# Fitting an antibody to an ArsR-family regulator

A cysteine sat near the end of one helix at this site, offering a nonpolar side chain between an arginine and a leucine. The target was a bacterial transcriptional regulator of the ArsR family, and the binder an antibody Fv. All structures and binding changes described here were predicted by a computational model, and none was observed experimentally.

Target sequence: METQDAVPALAALAQSTRLNAFRALVQAGPDGMAQGELARCLDVQPATLSFHLQQLEQAGLVHGRRQSRHIYYAADYEGMRRLLAFLTEDCCGGRPEICGDLANHAAECAADDGDGSS

Starting antibody: VH: QVQLQQSGAELVKPGASVKLSCKASGYLSTLDLINWVRQRPEQGLEWIGWIRLSSGNTQYNEKFKGKATLTTDTSSSTAYMQLSRLTSEDSAVYFCARQYMLGPFDYWGQGTLVTVSA VL: DIVMTQSPATLSVTPGDRVSLSCRASQSVSTNLHWYQQKSHESPRLLIKYASILESGIPSRFSGSGSGSDFTLSINSVEPEDVGVYYCQNNRDMTATFGAGTKLELK

Here is the predicted structure of the unmutated complex.
Amino acid sequence: METQDAVPALAALAQSTRLNAFRALVQAGPDGMAQGELARCLDVQPATLSFHLQQLEQAGLVHGRRQSRHIYYAADYEGMRRLLAFLTEDCCGGRPEICGDLANHAAECAADDGDGSS
Amino acid sequence: QVQLQQSGAELVKPGASVKLSCKASGYLSTLDLINWVRQRPEQGLEWIGWIRLSSGNTQYNEKFKGKATLTTDTSSSTAYMQLSRLTSEDSAVYFCARQYMLGPFDYWGQGTLVTVSA
Amino acid sequence: DIVMTQSPATLSVTPGDRVSLSCRASQSVSTNLHWYQQKSHESPRLLIKYASILESGIPSRFSGSGSGSDFTLSINSVEPEDVGVYYCQNNRDMTATFGAGTKLELK
């Protein structure tokens, strides 16, 4: 990932509804959630949410799929991992304790860290 | 960080109604939900429904529709639950719990004992 | 509606034992499954969030695993203060469903 890829991704997240939508989809897991449920979760009108989801999708942060009568959205975990890895690429310069599990999560996405490692 | 203070114990007669309160304090988000949970004597946890403090929007467990009514006073960050047409089956401890977006119930009130006795 | 099934209903243990508590969802909840501990006369307390993430302040002897429909709470060395009831809960569909609980007691 290069700066020219990261800037659009960051710009897509620089709005409260899009940031909350992205965070909710991360919490929902790899299967994502139906757009109507996401609108209820965020307390926003469906049309407003649809616009924001398109912005996130164009930036490679989420992806939509049609399943039955619903449109499901999920976070693009690989896209998120690449963005986090890019942002933290040099932050651990000789200081791995600063980046800790953040760098591992960015690289692996599904890392199991429930054991309280630090 | 977030604290939930519930109203005191209630002793009421069958057929009456009661209104319980749950006051949230600390750092709150417009995305916060207050969930209500019933625990009858020596029984498990039953989800009743949630209310969004910022908007008053609700969702109910179907089992409790017509029994429970959730309201909010946004100015005081207080959620209310009215229980109607009480019977001995409604005798229980009632908890409120905070949920941020799709997260867990991370903060719980102390519970309110409701006793329905003839 | 999603049904959460916990087993066993009661688990009698000796301090130091390694134990596992099971929770099964009737349909996939992905990782939107949380574990709570309730001690006698107390409010429930969050232990594990999102199947496997330990809540701040919870002892490291607790761990969670699983995704989809089969989940496990593990205690690698039970302490006497771990006595209580353990509930799993999902909230994926903007609802919440608790399992019936597993009572952990000392022999």

Residues are numbered sequentially along each chain, without an antibody numbering scheme. Each mutant was made from, and compared with, the best design so far, called the incumbent.

## Heavy-chain L31T, N57Y and M101H

Heavy-chain Leu31 packed against target Asn20 and Leu42, Asn57 hydrogen-bonded to target Asp43, and Met101 lay against target Arg23 and Ala24. Here L31T, N57Y and M101H sharply lowered predicted binding. The mutant could not be placed reliably on the target. Making two nonpolar side chains more polar may have hurt, but no single substitution could be blamed.

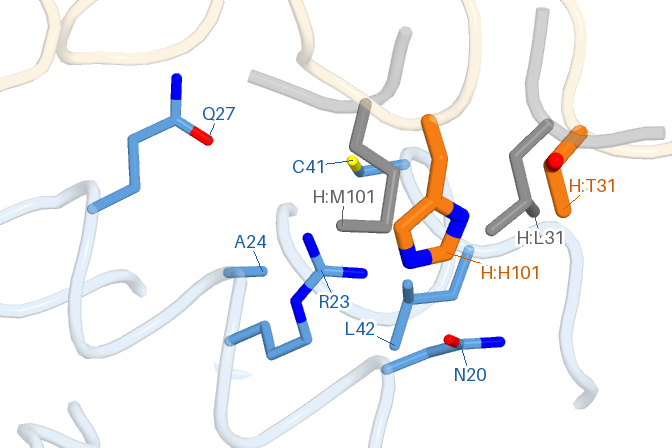
Heavy-chain M101H and L31T near target Asn20, Arg23, Ala24 and Leu42, with old side chains gray, new ones orange and target residues blue. Each close-up shows one of several predicted models, with close polar atoms joined by dashes; a bond that most other predictions lack is treated as absent in the text.

## Heavy-chain R52Q, S55T and L102V

Heavy-chain Arg52 formed a salt bridge with target Asp43 and bonded to the backbone of target Arg40 and Cys41. Ser55 grazed that aspartate, while Leu102 nestled among target Ala24, Gln27, Ala28, Met33 and Cys41. Given R52Q, S55T and L102V, the model expected greatly diminished binding. No trustworthy arrangement emerged. The lost charge and the shorter side chain at 102 were both plausible causes.

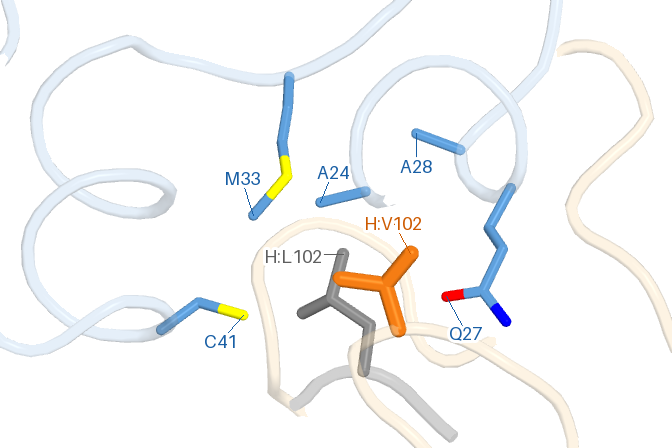
Heavy-chain L102V with target Ala24, Gln27, Ala28, Met33 and Cys41.

## Light-chain D93H

Light-chain Asp93, in CDR-L3, sat close to target Glu37, another negative residue. When D93H was introduced, predicted binding improved, and the mutant became the incumbent. The histidine packed on Glu37 and hydrogen-bonded to it, probably turning repulsion into attraction. Light-chain Asn32 and Arg92 also gained bonds to the backbone of target Gln27 and Ala28, respectively.

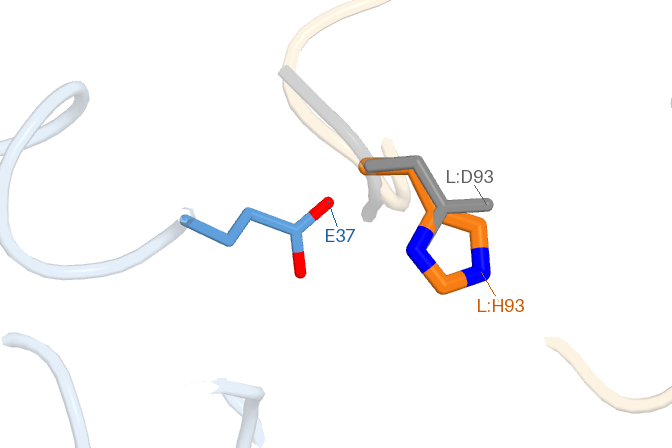
Light-chain D93H beside target Glu37.

## Light-chain R92T

Light-chain Arg92 hydrogen-bonded to the backbone of target Ala28 and Gly32. All told, the R92T mutant was predicted to bind more weakly. Threonine made no lasting contact, and light-chain Asn32 lost its bond to target Gln27. The short side chain probably could not reach the carbonyls that arginine had engaged.

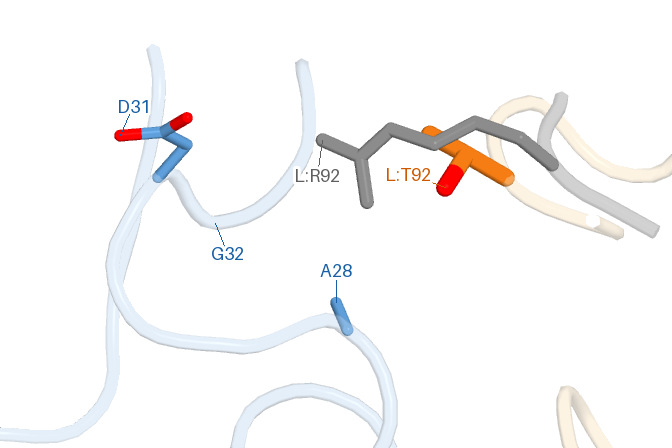
Light-chain R92T near target Ala28, Asp31 and Gly32.

## Heavy-chain L31Y and R52K

Heavy-chain Leu31, in CDR-H1, rested on target Asn20 and Leu42, while Arg52, in CDR-H2, engaged target Arg40, Cys41 and Asp43. Here L31Y and R52K raised predicted binding, and both were carried forward.

Tyrosine kept the same packing partners, perhaps covering them better with its ring. Lysine retained the salt bridge and the Cys41 backbone bond, but not the bond to Arg40. Heavy-chain Tyr100 gained a backbone bond to target Gln27, and light-chain Ser30 bonded to target Asp31. Neither substitution could be credited alone.

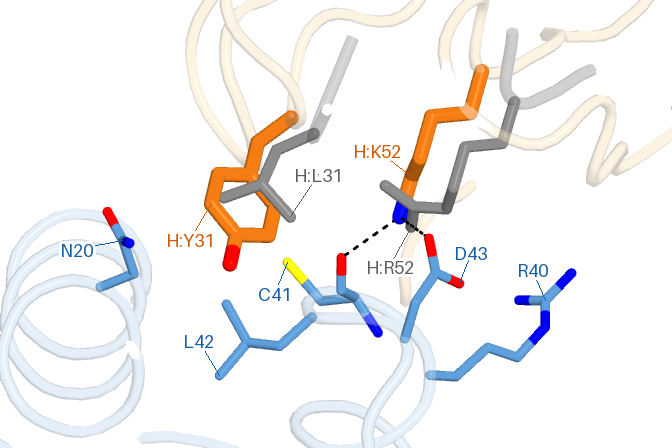
Heavy-chain L31Y and R52K with target Asn20, Arg40, Cys41, Leu42 and Asp43.

## Light-chain M94F

Light-chain Met94 packed against target Glu37, Arg40 and Cys41. Given M94F, the model expected much poorer binding. Phenylalanine kept the latter two contacts but left Glu37, and light-chain Ser30 lost its bond to target Asp31. A rigid ring may have fitted less well than flexible methionine, although these modest changes hardly explained so large a drop.

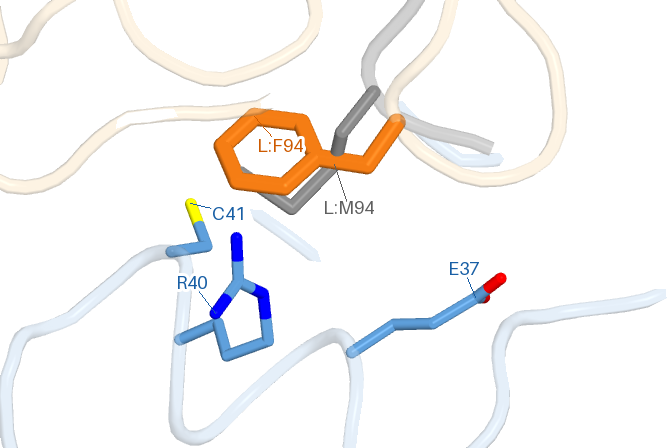
Light-chain M94F with target Glu37, Arg40 and Cys41.

## Light-chain R92N

Light-chain Arg92 still held the backbone of target Ala28 and Gly32. When R92N was introduced into the incumbent, predicted binding was severely weakened. Asparagine found no stable partner, and light-chain Ser30 and Asn32 lost their hydrogen bonds to the target. An amide can donate hydrogen bonds, but this one apparently lacked arginine's reach or charge.

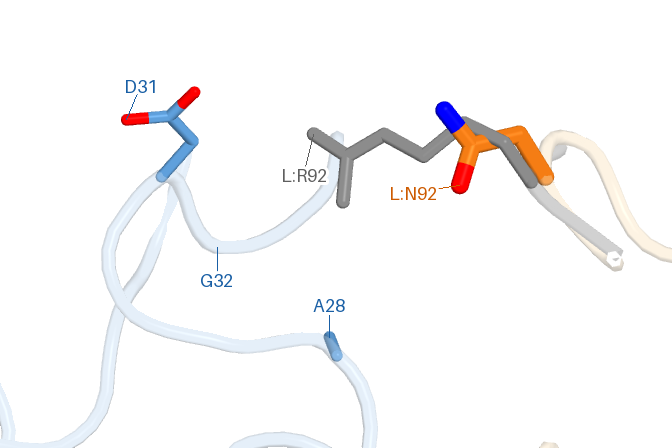
Light-chain R92N near target Ala28, Asp31 and Gly32.

## Light-chain S30D and T31S

In CDR-L1, light-chain Ser30 hydrogen-bonded to target Asp31, and Thr31 brushed target Gly29 and Pro30. Overall, the mutant with S30D and T31S was predicted to bind less strongly.

The new aspartate packed along this target loop and bonded to its backbone, but brought a negative charge close to target Asp31. The new serine made no persistent contact, and light-chain Arg92 lost both backbone bonds. Repulsion may have outweighed the added packing, though T31S could also have contributed.

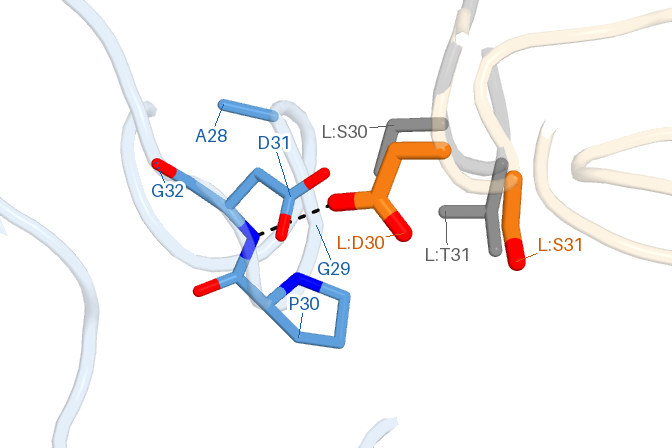
Light-chain S30D and T31S beside target Gly29, Pro30 and Asp31.

## Heavy-chain L102Y and light-chain N32L

Heavy-chain Leu102, in CDR-H3, occupied the patch spanning target Ala24, Ala28, Met33 and Cys41, while light-chain Asn32 bonded to the backbone of target Gln27. Here L102Y and N32L lowered predicted binding considerably.

Tyrosine no longer touched Ala24 or Cys41, suggesting a poor fit. The new leucine still packed on Ala28, but its side chain could not hydrogen-bond. Polar contacts shifted elsewhere, and even a new salt bridge from light-chain Arg92 to target Asp31 did not compensate.

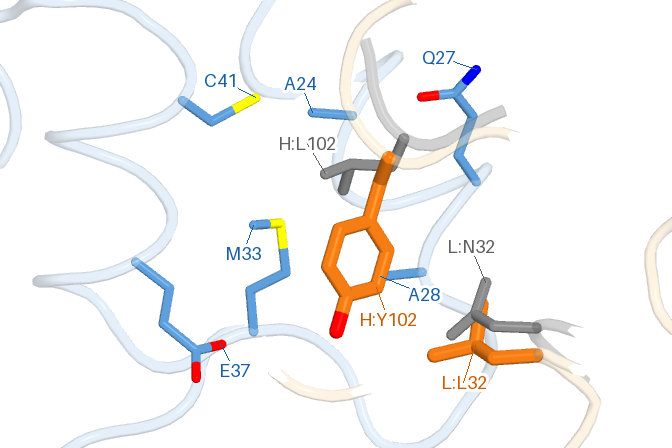
Heavy-chain L102Y and light-chain N32L with target Ala24, Gln27, Ala28, Met33 and Cys41.

## Heavy-chain Y31L and K52R with light-chain S30G

Heavy-chain Tyr31 covered target Asn20 and Leu42, Lys52 paired with target Asp43, and light-chain Ser30 bonded to target Asp31. Given Y31L, K52R and S30G, the model expected far weaker binding.

Leucine kept the packing, arginine regained the backbone bond to target Arg40 without a salt bridge, and glycine made no lasting contact. Heavy-chain Tyr100 and Leu102 and light-chain Asn32 each lost a contact with target Gln27. Undoing the earlier favorable pair probably contributed, and glycine may have loosened its loop.

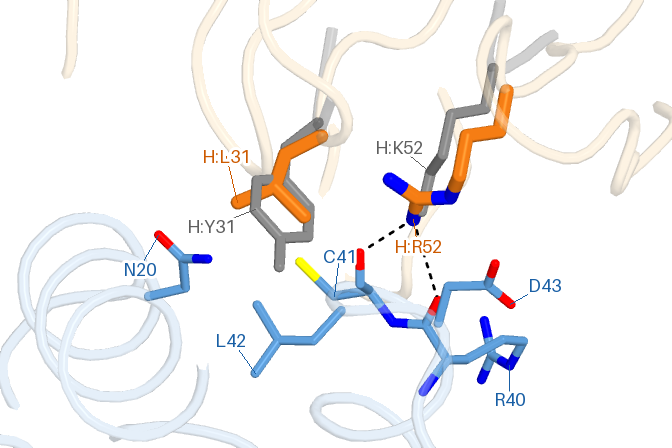
Heavy-chain Y31L and K52R with target Asn20, Arg40, Cys41, Leu42 and Asp43.

## Heavy-chain S55D

Heavy-chain Ser55 lay at the fringe of target Asp43. When S55D was introduced, predicted binding weakened. The substitution put two negative charges together, and heavy-chain Lys52 stopped packing on Asp43. Repulsion was the likely cause, showing how a marginal position can matter once it is charged.

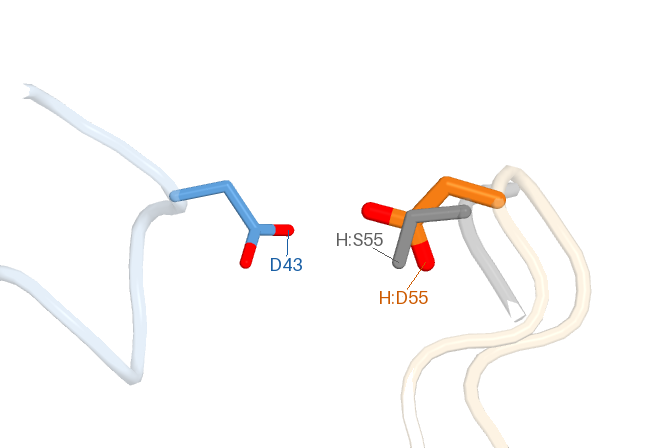
Heavy-chain S55D beside target Asp43.

## Light-chain R92M

Light-chain Arg92 reached the backbone of target Ala28 and Gly32 through its long side chain. All told, the R92M mutant was predicted to bind much more weakly. Methionine held no steady contact, and the bonds from light-chain Ser30 and Asn32 disappeared. Together with threonine and asparagine, this suggested that the position needed both length and a charged hydrogen-bond donor.

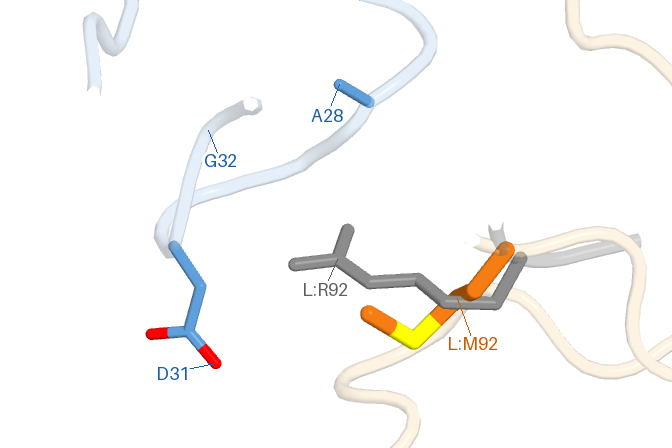
Light-chain R92M near target Ala28, Asp31 and Gly32.

## Heavy-chain Q59K and L102S

Heavy-chain Gln59 hydrogen-bonded to target Arg40, and Leu102 filled the largely nonpolar patch beside target Met33. Here Q59K and L102S lowered predicted binding steeply. The model could not settle on a bound arrangement. Lysine might have repelled Arg40, and serine might have left the patch unfilled, but the two effects were inseparable.

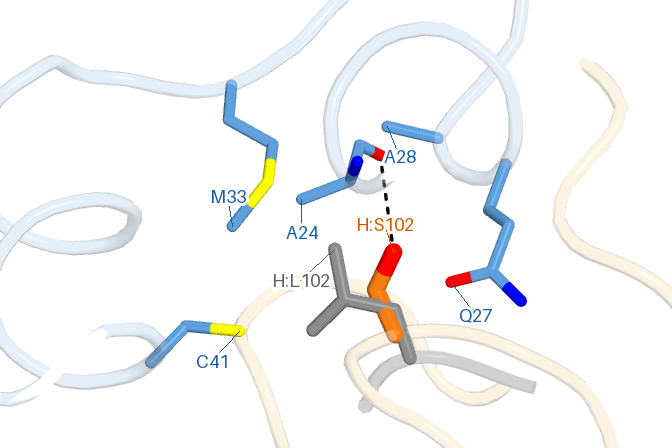
Heavy-chain L102S with target Ala24, Gln27, Ala28, Met33 and Cys41.

## Heavy-chain Y31I, W50Q and T58W

Heavy-chain Tyr31 packed on target Asn20 and Leu42. Trp50 lay against target Arg40, which also bonded to the backbone of heavy-chain Thr58. Given Y31I, W50Q and T58W, the model expected diminished binding.

Isoleucine kept only Asn20, neither of the other new residues held the target, and heavy-chain Gln59 lost its bond to Arg40. The losses around Arg40 and Leu42 probably outweighed new contacts from heavy-chain Ser55 and Met101.

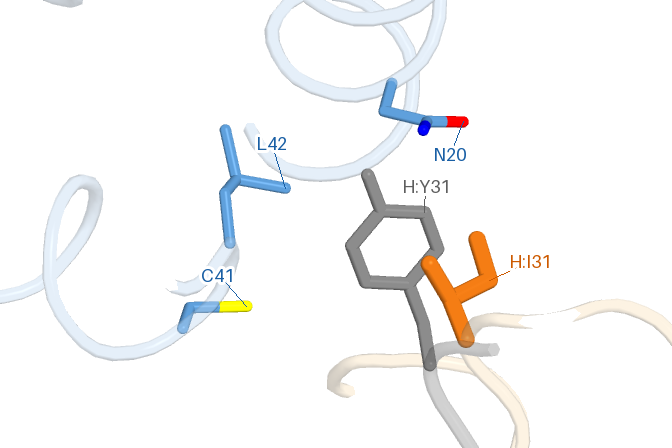
Heavy-chain Y31I with target Asn20, Cys41 and Leu42.

## Heavy-chain K52R, M101L and G103S

Heavy-chain Lys52 engaged target Cys41 and Asp43, Met101 packed on target Asn20 and Ala24, and Gly103 only skimmed target Gln27. When K52R, M101L and G103S were introduced, predicted binding improved, giving a new incumbent.

Leucine extended the packing to target Arg23 and Cys41. Arginine bonded to the backbone of both Arg40 and Cys41 but formed no salt bridge, and serine remained peripheral. Heavy-chain Tyr31 and Ser55 gained bonds to target Ser16 and Asp43, respectively, while Tyr100 switched its bond from target Arg23 to Asn20. Heavy-chain Leu102 left target Ala24, and light-chain Ser30 released target Asp31. Broader packing at 101 may have helped, but no substitution was isolated.

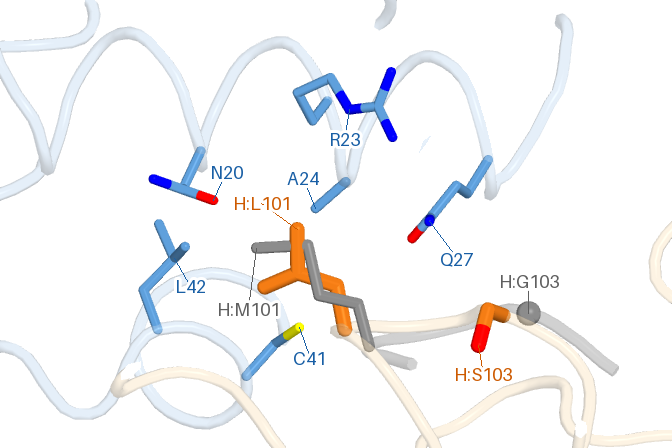
Heavy-chain M101L and G103S with target Asn20, Arg23, Ala24, Gln27 and Cys41.

## The resulting antibody

That last mutant was the best overall, with a confidently modelled interface and far stronger predicted binding than the start. It carried heavy-chain L31Y, M101L and G103S and light-chain D93H, with heavy-chain position 52 back at arginine.

Final antibody: VH: QVQLQQSGAELVKPGASVKLSCKASGYLSTYDLINWVRQRPEQGLEWIGWIRLSSGNTQYNEKFKGKATLTTDTSSSTAYMQLSRLTSEDSAVYFCARQYLLSPFDYWGQGTLVTVSA VL: DIVMTQSPATLSVTPGDRVSLSCRASQSVSTNLHWYQQKSHESPRLLIKYASILESGIPSRFSGSGSGSDFTLSINSVEPEDVGVYYCQNNRHMTATFGAGTKLELK

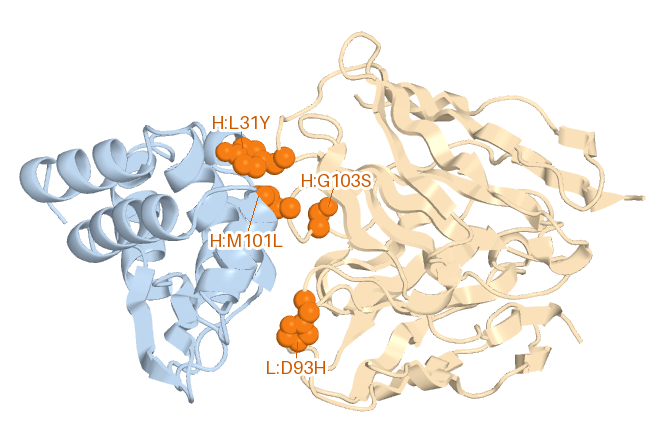
The whole final complex, with the target pale blue, the antibody pale orange and side chains that differ from the start as orange spheres.

## What this target wants from a binder

The predictions favored leucines at heavy-chain 101 and 102, covering target Ala24, Ala28, Met33 and Cys41, with tyrosine at heavy-chain 31 over target Asn20 and Leu42. Around target Arg40 and Asp43, they favored arginine or lysine at heavy-chain 52 and neutral hydrogen-bonding side chains at 55, 57 and 59. Most of these preferences came from combined substitutions and remained tentative.

Single substitutions gave clearer evidence in the light chain: arginine at 92 for the target backbone, histidine over aspartate at 93 facing target Glu37, and methionine over phenylalanine at 94. The predictions disfavored acidic side chains near target Glu37, Asp43 and probably Asp31, as well as designs that replaced heavy-chain Leu102 or lost the light-chain Asn32 bond to target Gln27.